Student: What is the target, and where does the binder sit?

Tutor: It is a copper(I)-binding protein from Gracilimonas mengyeensis, possibly just one domain. The site spans strands rich in methionine and histidine, along with neighbouring loops. Both the structures and the binding changes are computed, not measured.

Student: The target sequence is: MIVGLTIGYTFVACSQEEKLPDVMPTLSGPEEWVRPAVKAGTSAAYFNYINELTIADTLLGVESMMAGITQVHESFKDADGMMAMKHKENVRVPAGDTLRFTQGGLHIMLMQLNEDLTEGDSVEVQLQFRQAGTFTKRLPVTSGSQ

The starting design, an 82-residue minibinder, is: MKIKDFKFKTKKDKKNAKKVLKAAEKVAKKKGYEMVHMQPNRPGEFDPNKKSKAYIRDKKHDIWLAVAVIDGKAKVVPPLPQ

The two are predicted to dock like this:
Amino acid sequence: MIVGLTIGYTFVACSQEEKLPDVMPTLSGPEEWVRPAVKAGTSAAYFNYINELTIADTLLGVESMMAGITQVHESFKDADGMMAMKHKENVRVPAGDTLRFTQGGLHIMLMQLNEDLTEGDSVEVQLQFRQAGTFTKRLPVTSGSQ
Amino acid sequence: MKIKDFKFKTKKDKKNAKKVLKAAEKVAKKKGYEMVHMQPNRPGEFDPNKKSKAYIRDKKHDIWLAVAVIDGKAKVVPPLPQ
Repeated sequence: MIVGLTIGYTFVACSQEEKLPDVMPTLSGPEEWVRPAVKAGTSAAYFNYINELTIADTLLGVESMMAGITQVHESFKDADGMMAMKHKENVRVPAGDTLRFTQGGLHIMLMQLNEDLTEGDSVEVQLQFRQAGTFTKRLPVTSGSQ
Repeated sequence: MKIKDFKFKTKKDKKNAKKVLKAAEKVAKKKGYEMVHMQPNRPGEFDPNKKSKAYIRDKKHDIWLAVAVIDGKAKVVPPLPQ
């Protein structure tokens, strides 16, 4: 990272390049993960999906073999200040756009888990898109330190 | 969902589950929500100190809340760990 800044007075017109990676080092923890949880309990999955098509797509549903109920939810604070979630049956993704599952936003709820999810495990989630079809995402189970 | 549909490790877990169910039903009735399911902290365990809870929802708008029993009182709690 700092290699080009030291002794190397290799001054190029753009020595301070704005081509830093788009990766933002703002949060500790992984960008793609599933919360640890116990059998019969609830977990959530977080990751990004890029619609690489030249047309808009729609997420129609989600599934996982690890859960009795799998749904897209969106977290919000209601008018009384209570933390709540809304089930999102369909989610539109414009062409070339990114569908983001993040803490405090959209996420995939995994409920009635079929087994414990322990750090180091992997979980598969299937996303059913109208145009792209089924996309399978494999996610690490981790604490996701914030 | 009914208490007898669950297997409990201890009588205390069953008693705790009844408390969570009653708390959730009370909050649901007050808000016009319906009971969805109870979430144990482990199979057969309902320990109030380990985030056992129940989910209720507004059927019309599919909005979900979680209810737990904290210090003997019904409380709306975050649906996911913070």

In the first round, is the predicted effect of p.Tyr55Leu, p.Asp62Ile and p.Val77Ala on affinity positive, negative, or null?

Tutor: Strongly negative, and the variant cannot be placed reliably. In the start, binder Asp62 in the third strand hydrogen-bonds to target His87, while Tyr55 and Val77 only graze the target. Losing that polar side chain may matter, but the edits are not separated. The start remains the running best.

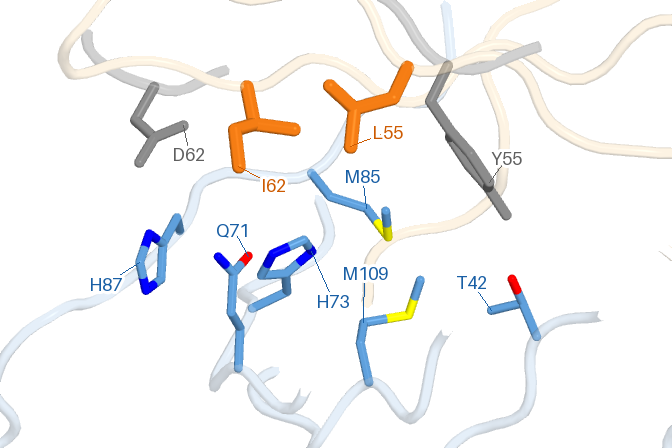
p.Asp62Ile and p.Tyr55Leu near target Thr42, Met85 and His87, with the variant overlaid on the earlier pose (old side chains gray, new orange, target blue). Each close-up shows one of several predicted models, with close polar atoms joined by dashes; the text follows the consensus of the predictions, so the two can differ.

Student: Is binding lost with p.Leu65His?

Tutor: No, it's predicted to be preserved. Histidine rests against target Ala84 as leucine does, so this third-strand position seems to tolerate a more polar group. With no gain, leucine stays.

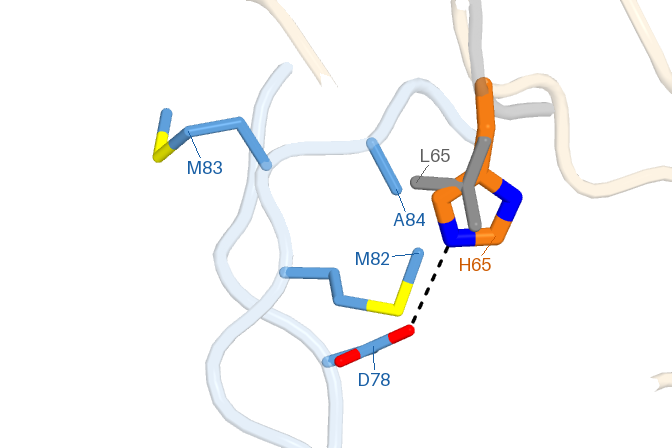
p.Leu65His beside target Asp78 and Ala84.

Student: Would p.Arg42Glu, p.Pro79Ala and p.Gln82His make the binder better?

Tutor: Probably not; it looks worse, and the predicted pose is uncertain. Of these binder loop residues, only Pro79 has substantial contact beforehand, lying along target Met83, Ala84 and Met85. Alanine offers less surface and rigidity, which may contribute. The start stands.

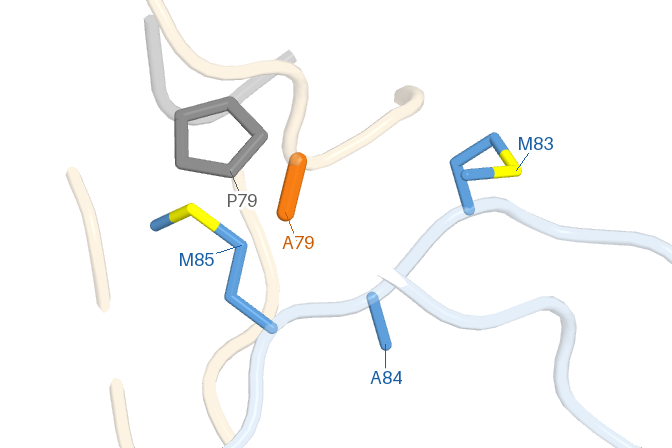
p.Pro79Ala beside target Met83, Ala84 and Met85.

Student: If the binder carried p.His61Leu, would its binding get stronger?

Tutor: Yes, it is predicted to. In the loop before the third strand, histidine only brushes target Lys86, whereas Leu61 hydrogen-bonds to it through the backbone. Leucine's side chain cannot make that bond, so it may help by settling the loop. Although binder Pro79 slips off target Ala84, this becomes the running best.

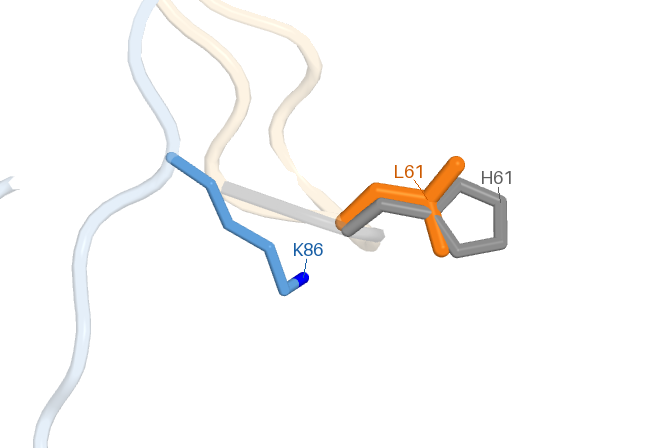
p.His61Leu beside target Lys86.

Student: Is a variant with p.His37Gly, p.Val76Arg and p.Pro81Val worth synthesizing for tighter binding?

Tutor: Yes, likely worth it: the predicted gain is large. In the binder's fourth strand, Arg76 keeps valine's contact with target Met82, and adds a salt bridge to Asp78 and a hydrogen bond to the Met83 backbone. A long, positive side chain suits that greasy and acidic spot.

Binder Gly37, like the histidine it replaces, makes little contact, and Val81 loosens proline's hold on target Arg35. Binder Met38 takes over from Gln39 in hydrogen-bonding to target Thr42, Phe6 reaches target Ala40, and Lys31 loses its salt bridge to target Asp80. The credit cannot be divided here, and all three edits enter the running best.

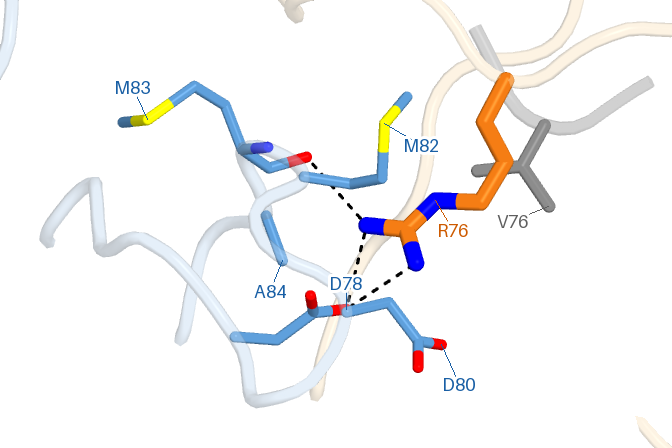
p.Val76Arg among target Asp78, Met82 and Met83.

Student: What is the predicted effect of p.Arg42Lys, p.Pro79Leu and p.Leu80Tyr?

Tutor: Strongly negative. In the running best, loop residue Leu80 nestles among target Arg35, Ala44, Met85, His107 and Met109, and its backbone bonds to Arg35. Tyrosine, perhaps too bulky, lies against target Met83 instead. Binder Leu79 gains a backbone bond to Met83 but leaves Ala84, and Lys42 lets go of target Pro36. The set is dropped.

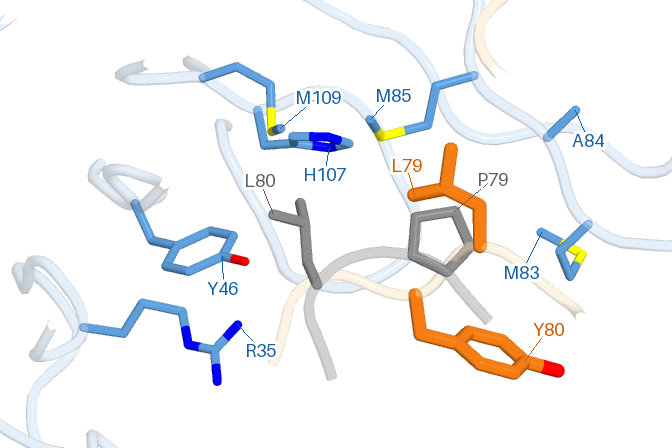
p.Leu80Tyr and p.Pro79Leu near target Arg35, Met83, Met85 and Met109.

Student: Is binding lost with p.Arg76Glu?

Tutor: Yes, predicted binding declines sharply. The salt bridge to target Asp78 and the bond to Met83 disappear, and glutamate hardly reaches Met82. Its negative charge is probably unwelcome near target Asp78 and Asp80. This lone edit shows that the position matters, and arginine stays.

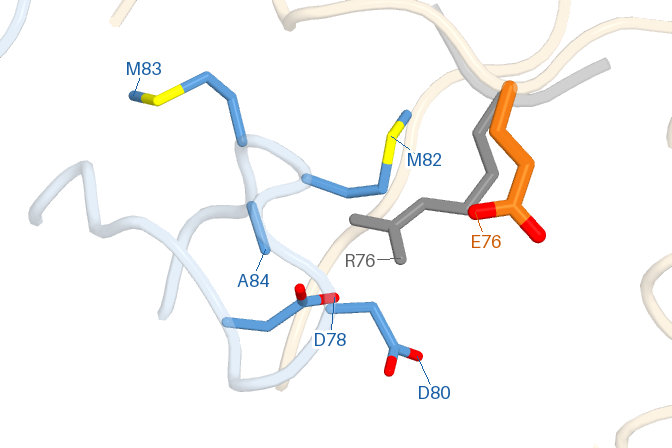
p.Arg76Glu near target Asp78, Asp80 and Met82.

Student: Would p.Ile63Val, p.Arg76Glu and p.Gln82Ile improve the binder?

Tutor: Probably not; it is predicted to be much worse. Binder Val63 keeps the third strand's contact with target Phe76, and Ile82 gains one with target Met109. But Glu76 again forfeits arginine's bonds, which could suffice to explain the drop, so the other edits cannot be judged. None is kept.

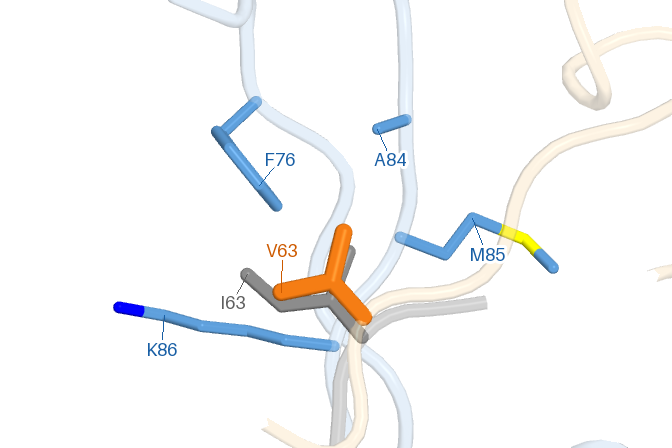
p.Ile63Val beside target Phe76.

Student: With p.Trp64Gly, would binding get stronger?

Tutor: No, it is expected to weaken greatly. Binder Trp64, in the third strand, spreads its rings across target His73, Met85 and Met111. Glycine keeps the backbone pairing with Met85 but covers none of that surface, and may also loosen the strand. Pairing alone appears insufficient, so tryptophan stays.

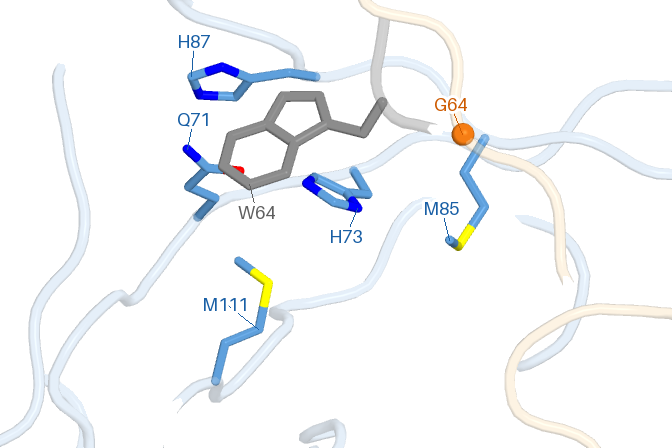
p.Trp64Gly facing target His73, Met85 and Met111.

Student: Are p.Arg42Asn, p.Leu61Phe and p.Arg76Gln worth synthesizing together?

Tutor: No, predicted binding is far weaker. Binder Gln76 still meets target Met82 and hydrogen-bonds to Asp78, but lacks the charge pairing and the Met83 bond. Phe61 loses the backbone bond to target Lys86, and Asn42 leaves target Pro36. Any of these could contribute, and the running best holds.

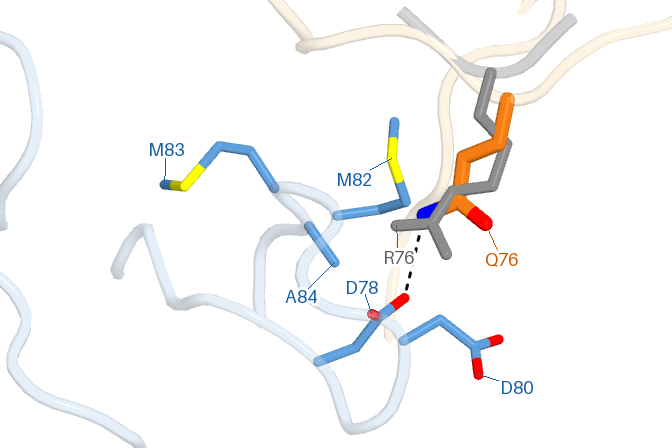
p.Arg76Gln near target Asp78, Met82 and Met83.

Student: Is the modelled effect of p.Pro40Tyr, p.Arg42Met and p.Leu65Arg positive, negative, or null?

Tutor: Negative. Binder Tyr40 keeps proline's loop contact with target Val38, but Met42 makes no lasting contact. Arg65 trades target Ala84 for a salt bridge to Asp78, and binder Arg76 gains one to Asp80, while the Leu61 bond to target Lys86 goes. The extra charge pairs evidently don't cover the losses, so the set is dropped.

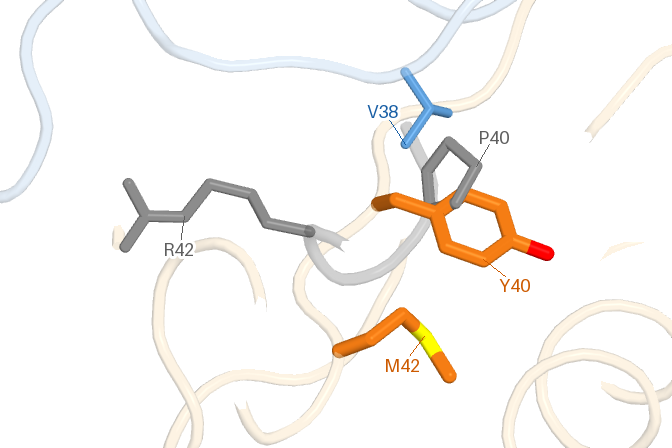
p.Arg42Met and p.Pro40Tyr near target Val38, with the old binder overlaid on the new pose.

Student: Does p.Val81Glu cost any binding?

Tutor: No, it's preserved in the prediction. Valine in this binder loop only skims target Arg35 and Gln103. Glutamate also skims Arg35 without forming a salt bridge, so opposite charges nearby are no guarantee of a gain. Valine stays.

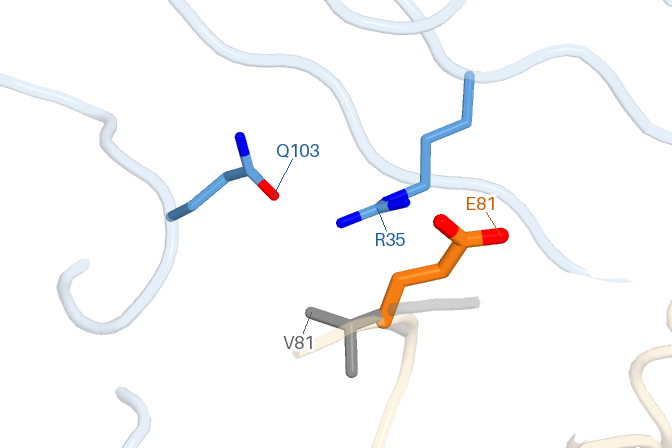
p.Val81Glu near target Arg35 and Gln103.

Student: Would p.Phe6Trp make the binder better?

Tutor: Probably not; predicted binding is much worse. Binder Phe6, in a loop, leans on target Ala40, and tryptophan extends that to Val38 and Gly41. The contacts don't explain the loss, and phenylalanine is retained.

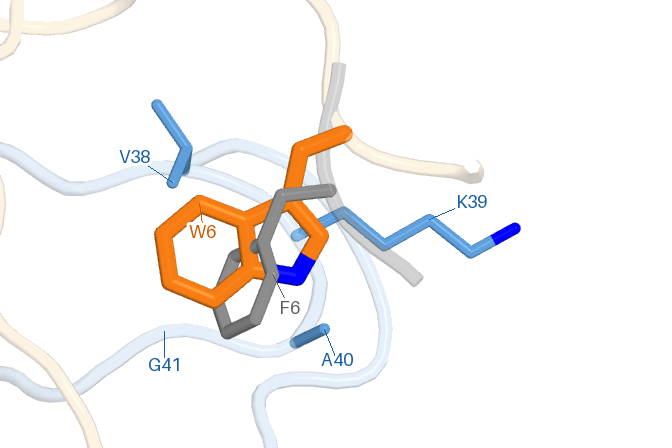
p.Phe6Trp beside target Val38, Ala40 and Gly41.

Student: If the binder carried p.Val77Thr, would it bind more strongly?

Tutor: No, predicted binding stays about the same. The side chains are similar in shape, and both sit in a loop at the fringe of target Met82 and Met83. The added hydroxyl finds no target partner, and the running best is unchanged.

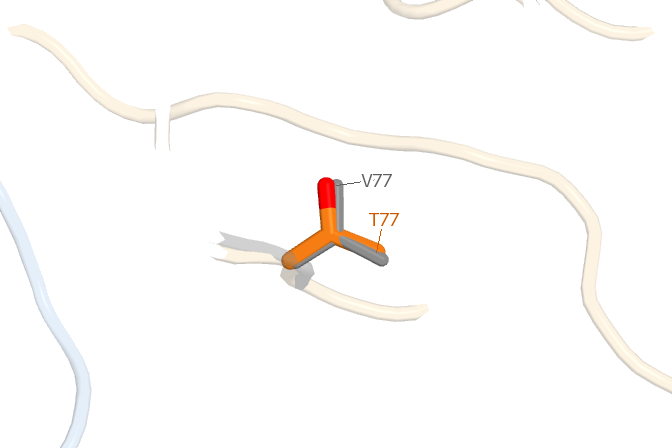
p.Val77Thr, with no target residue close enough to be drawn.

Student: Is the p.Gln82Pro variant worth synthesizing?

Tutor: No, it is expected to bind far worse. The binder's terminal glutamine only brushes target Arg35 and Pro36, and proline still brushes Arg35. Proline might constrain the tail near binder Leu80, but the contacts offer no clear reason. Glutamine stays.

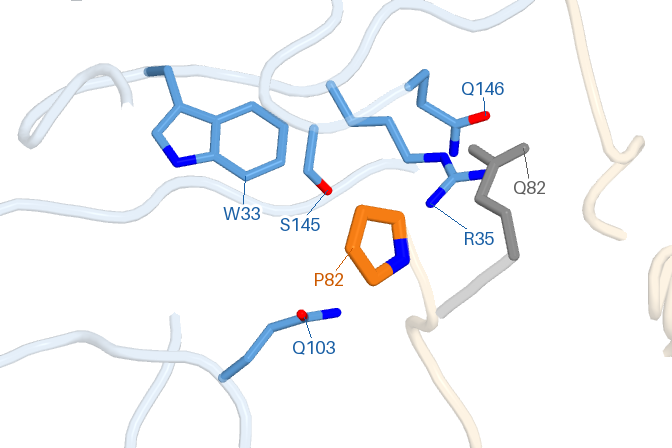
p.Gln82Pro near target Arg35 and Gln103, with the old binder overlaid on the new pose.

Student: How do p.Pro43Ile, p.Pro79Asn and p.Leu80Tyr affect predicted affinity?

Tutor: Very negatively. Binder Tyr80 again abandons leucine's pocket for target Met83. Asn79 bonds to the Met83 backbone and stays against Ala84 and Met85, while loop residue Ile43 loses target Val38. Backbone bonds from binder Leu61 and Asp62 to target Lys86 and His87 also go. Tyrosine is a recurring suspect, though never tested alone. The set is dropped.

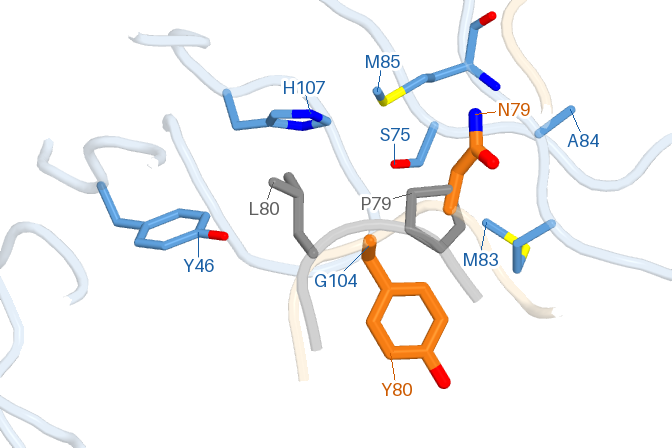
p.Leu80Tyr and p.Pro79Asn near target Met83, Ala84, Met85 and His107.

Student: Is binding lost with p.Arg42Lys, p.Leu61His and p.Arg76Val?

Tutor: Yes, the predicted decline is large. Restoring binder His61 removes the bond to target Lys86, and restoring Val76 leaves only the contact with target Met82. Lys42 gives up target Pro36 and merely grazes Val38. This fits the earlier gains without separating their causes, and the running best stands.

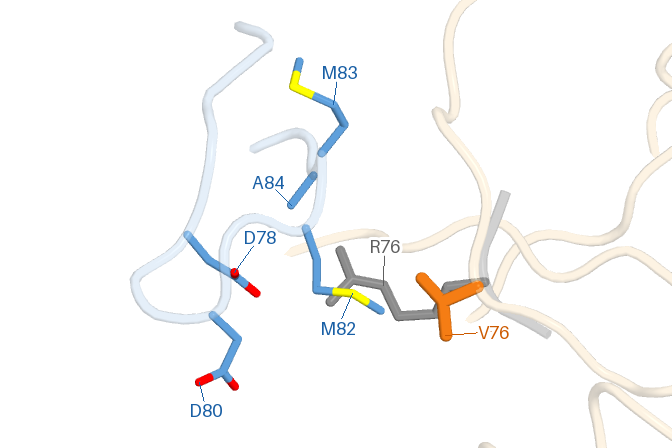
p.Arg76Val near target Asp78, Met82 and Met83.

Student: Would p.Tyr55Asn, p.Arg76Lys and p.Val81Ile make it better?

Tutor: Probably not; the prediction is much worse, and the pose shifts. In the second strand, Asn55 swaps tyrosine's packing against target Thr42 and Met85 for a hydrogen bond to Thr42. Binder Lys76 keeps target Met82 but makes no salt bridge, so positive charge alone may not suffice. Ile81 settles among target Arg35, Thr42, Ser43, Ala44 and Met109, yet the bonds to target Lys86 and His87 break. None of this is carried forward.

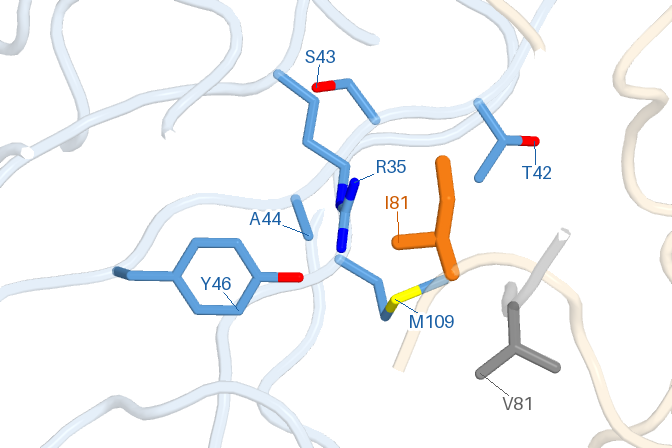
p.Val81Ile among target Arg35, Ala44 and Met109, with the old binder overlaid on the new pose.

Student: Would p.Asp5Phe, p.Phe6Pro and p.Leu80Val strengthen binding?

Tutor: No, it is predicted to weaken greatly. Binder Phe5 stays peripheral, like the aspartate, and Pro6 keeps target Ala40 while adding Val38. Val80 retains target Met85 and Met109 but loses Arg35, Ala44 and His107. Valine may be too short, though the other edits could share the blame. The set is dropped.

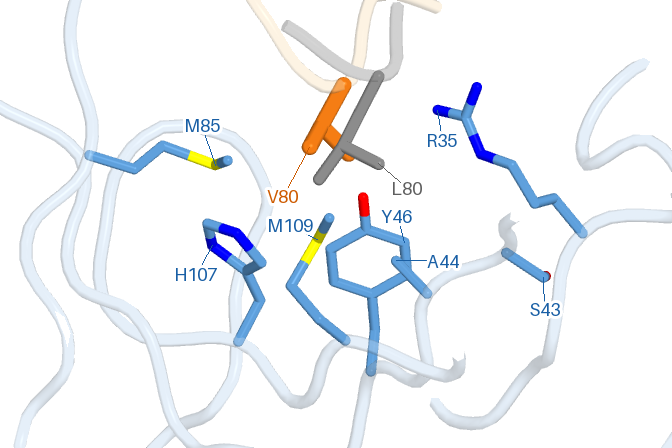
p.Leu80Val among target Arg35, Met85, His107 and Met109.

Student: Which design is best overall?

Tutor: The one carrying p.His37Gly, p.His61Leu, p.Val76Arg and p.Pro81Val. Its interface is modelled with confidence, and its predicted binding is far better than the start's.

Its sequence is: MKIKDFKFKTKKDKKNAKKVLKAAEKVAKKKGYEMVGMQPNRPGEFDPNKKSKAYIRDKKLDIWLAVAVIDGKAKRVPPLVQ

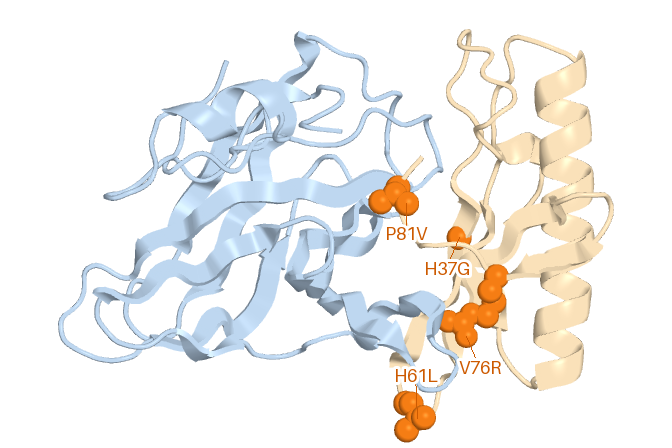
The whole final complex, with the target pale blue, the binder pale orange and side chains that differ from the start as orange spheres.

Student: So what does this target want from a binder?

Tutor: The predictions favor backbone pairing, from binder Asp62 and Trp64 to target His87 and Met85 and from Met38 to target Thr42, with Leu61 bonding to target Lys86 alongside. They favor a large aromatic at binder position 64 to cover target His73, Met85 and Met111, and arginine at 76 to span target Met82 and reach Asp78. Less directly, since these changed only in combination, they favor proline at binder 79, a leucine-sized hydrophobe at 80, and keeping Arg42 and Tyr55.

Binder positions 65, 77 and 81 each accept a more polar residue, without predicted gain. The predictions argue against glutamate at 76, glycine at 64, tryptophan at 6 and proline at 82, and against adding contacts at the expense of the strand's hydrogen bonds or the pocket around Leu80.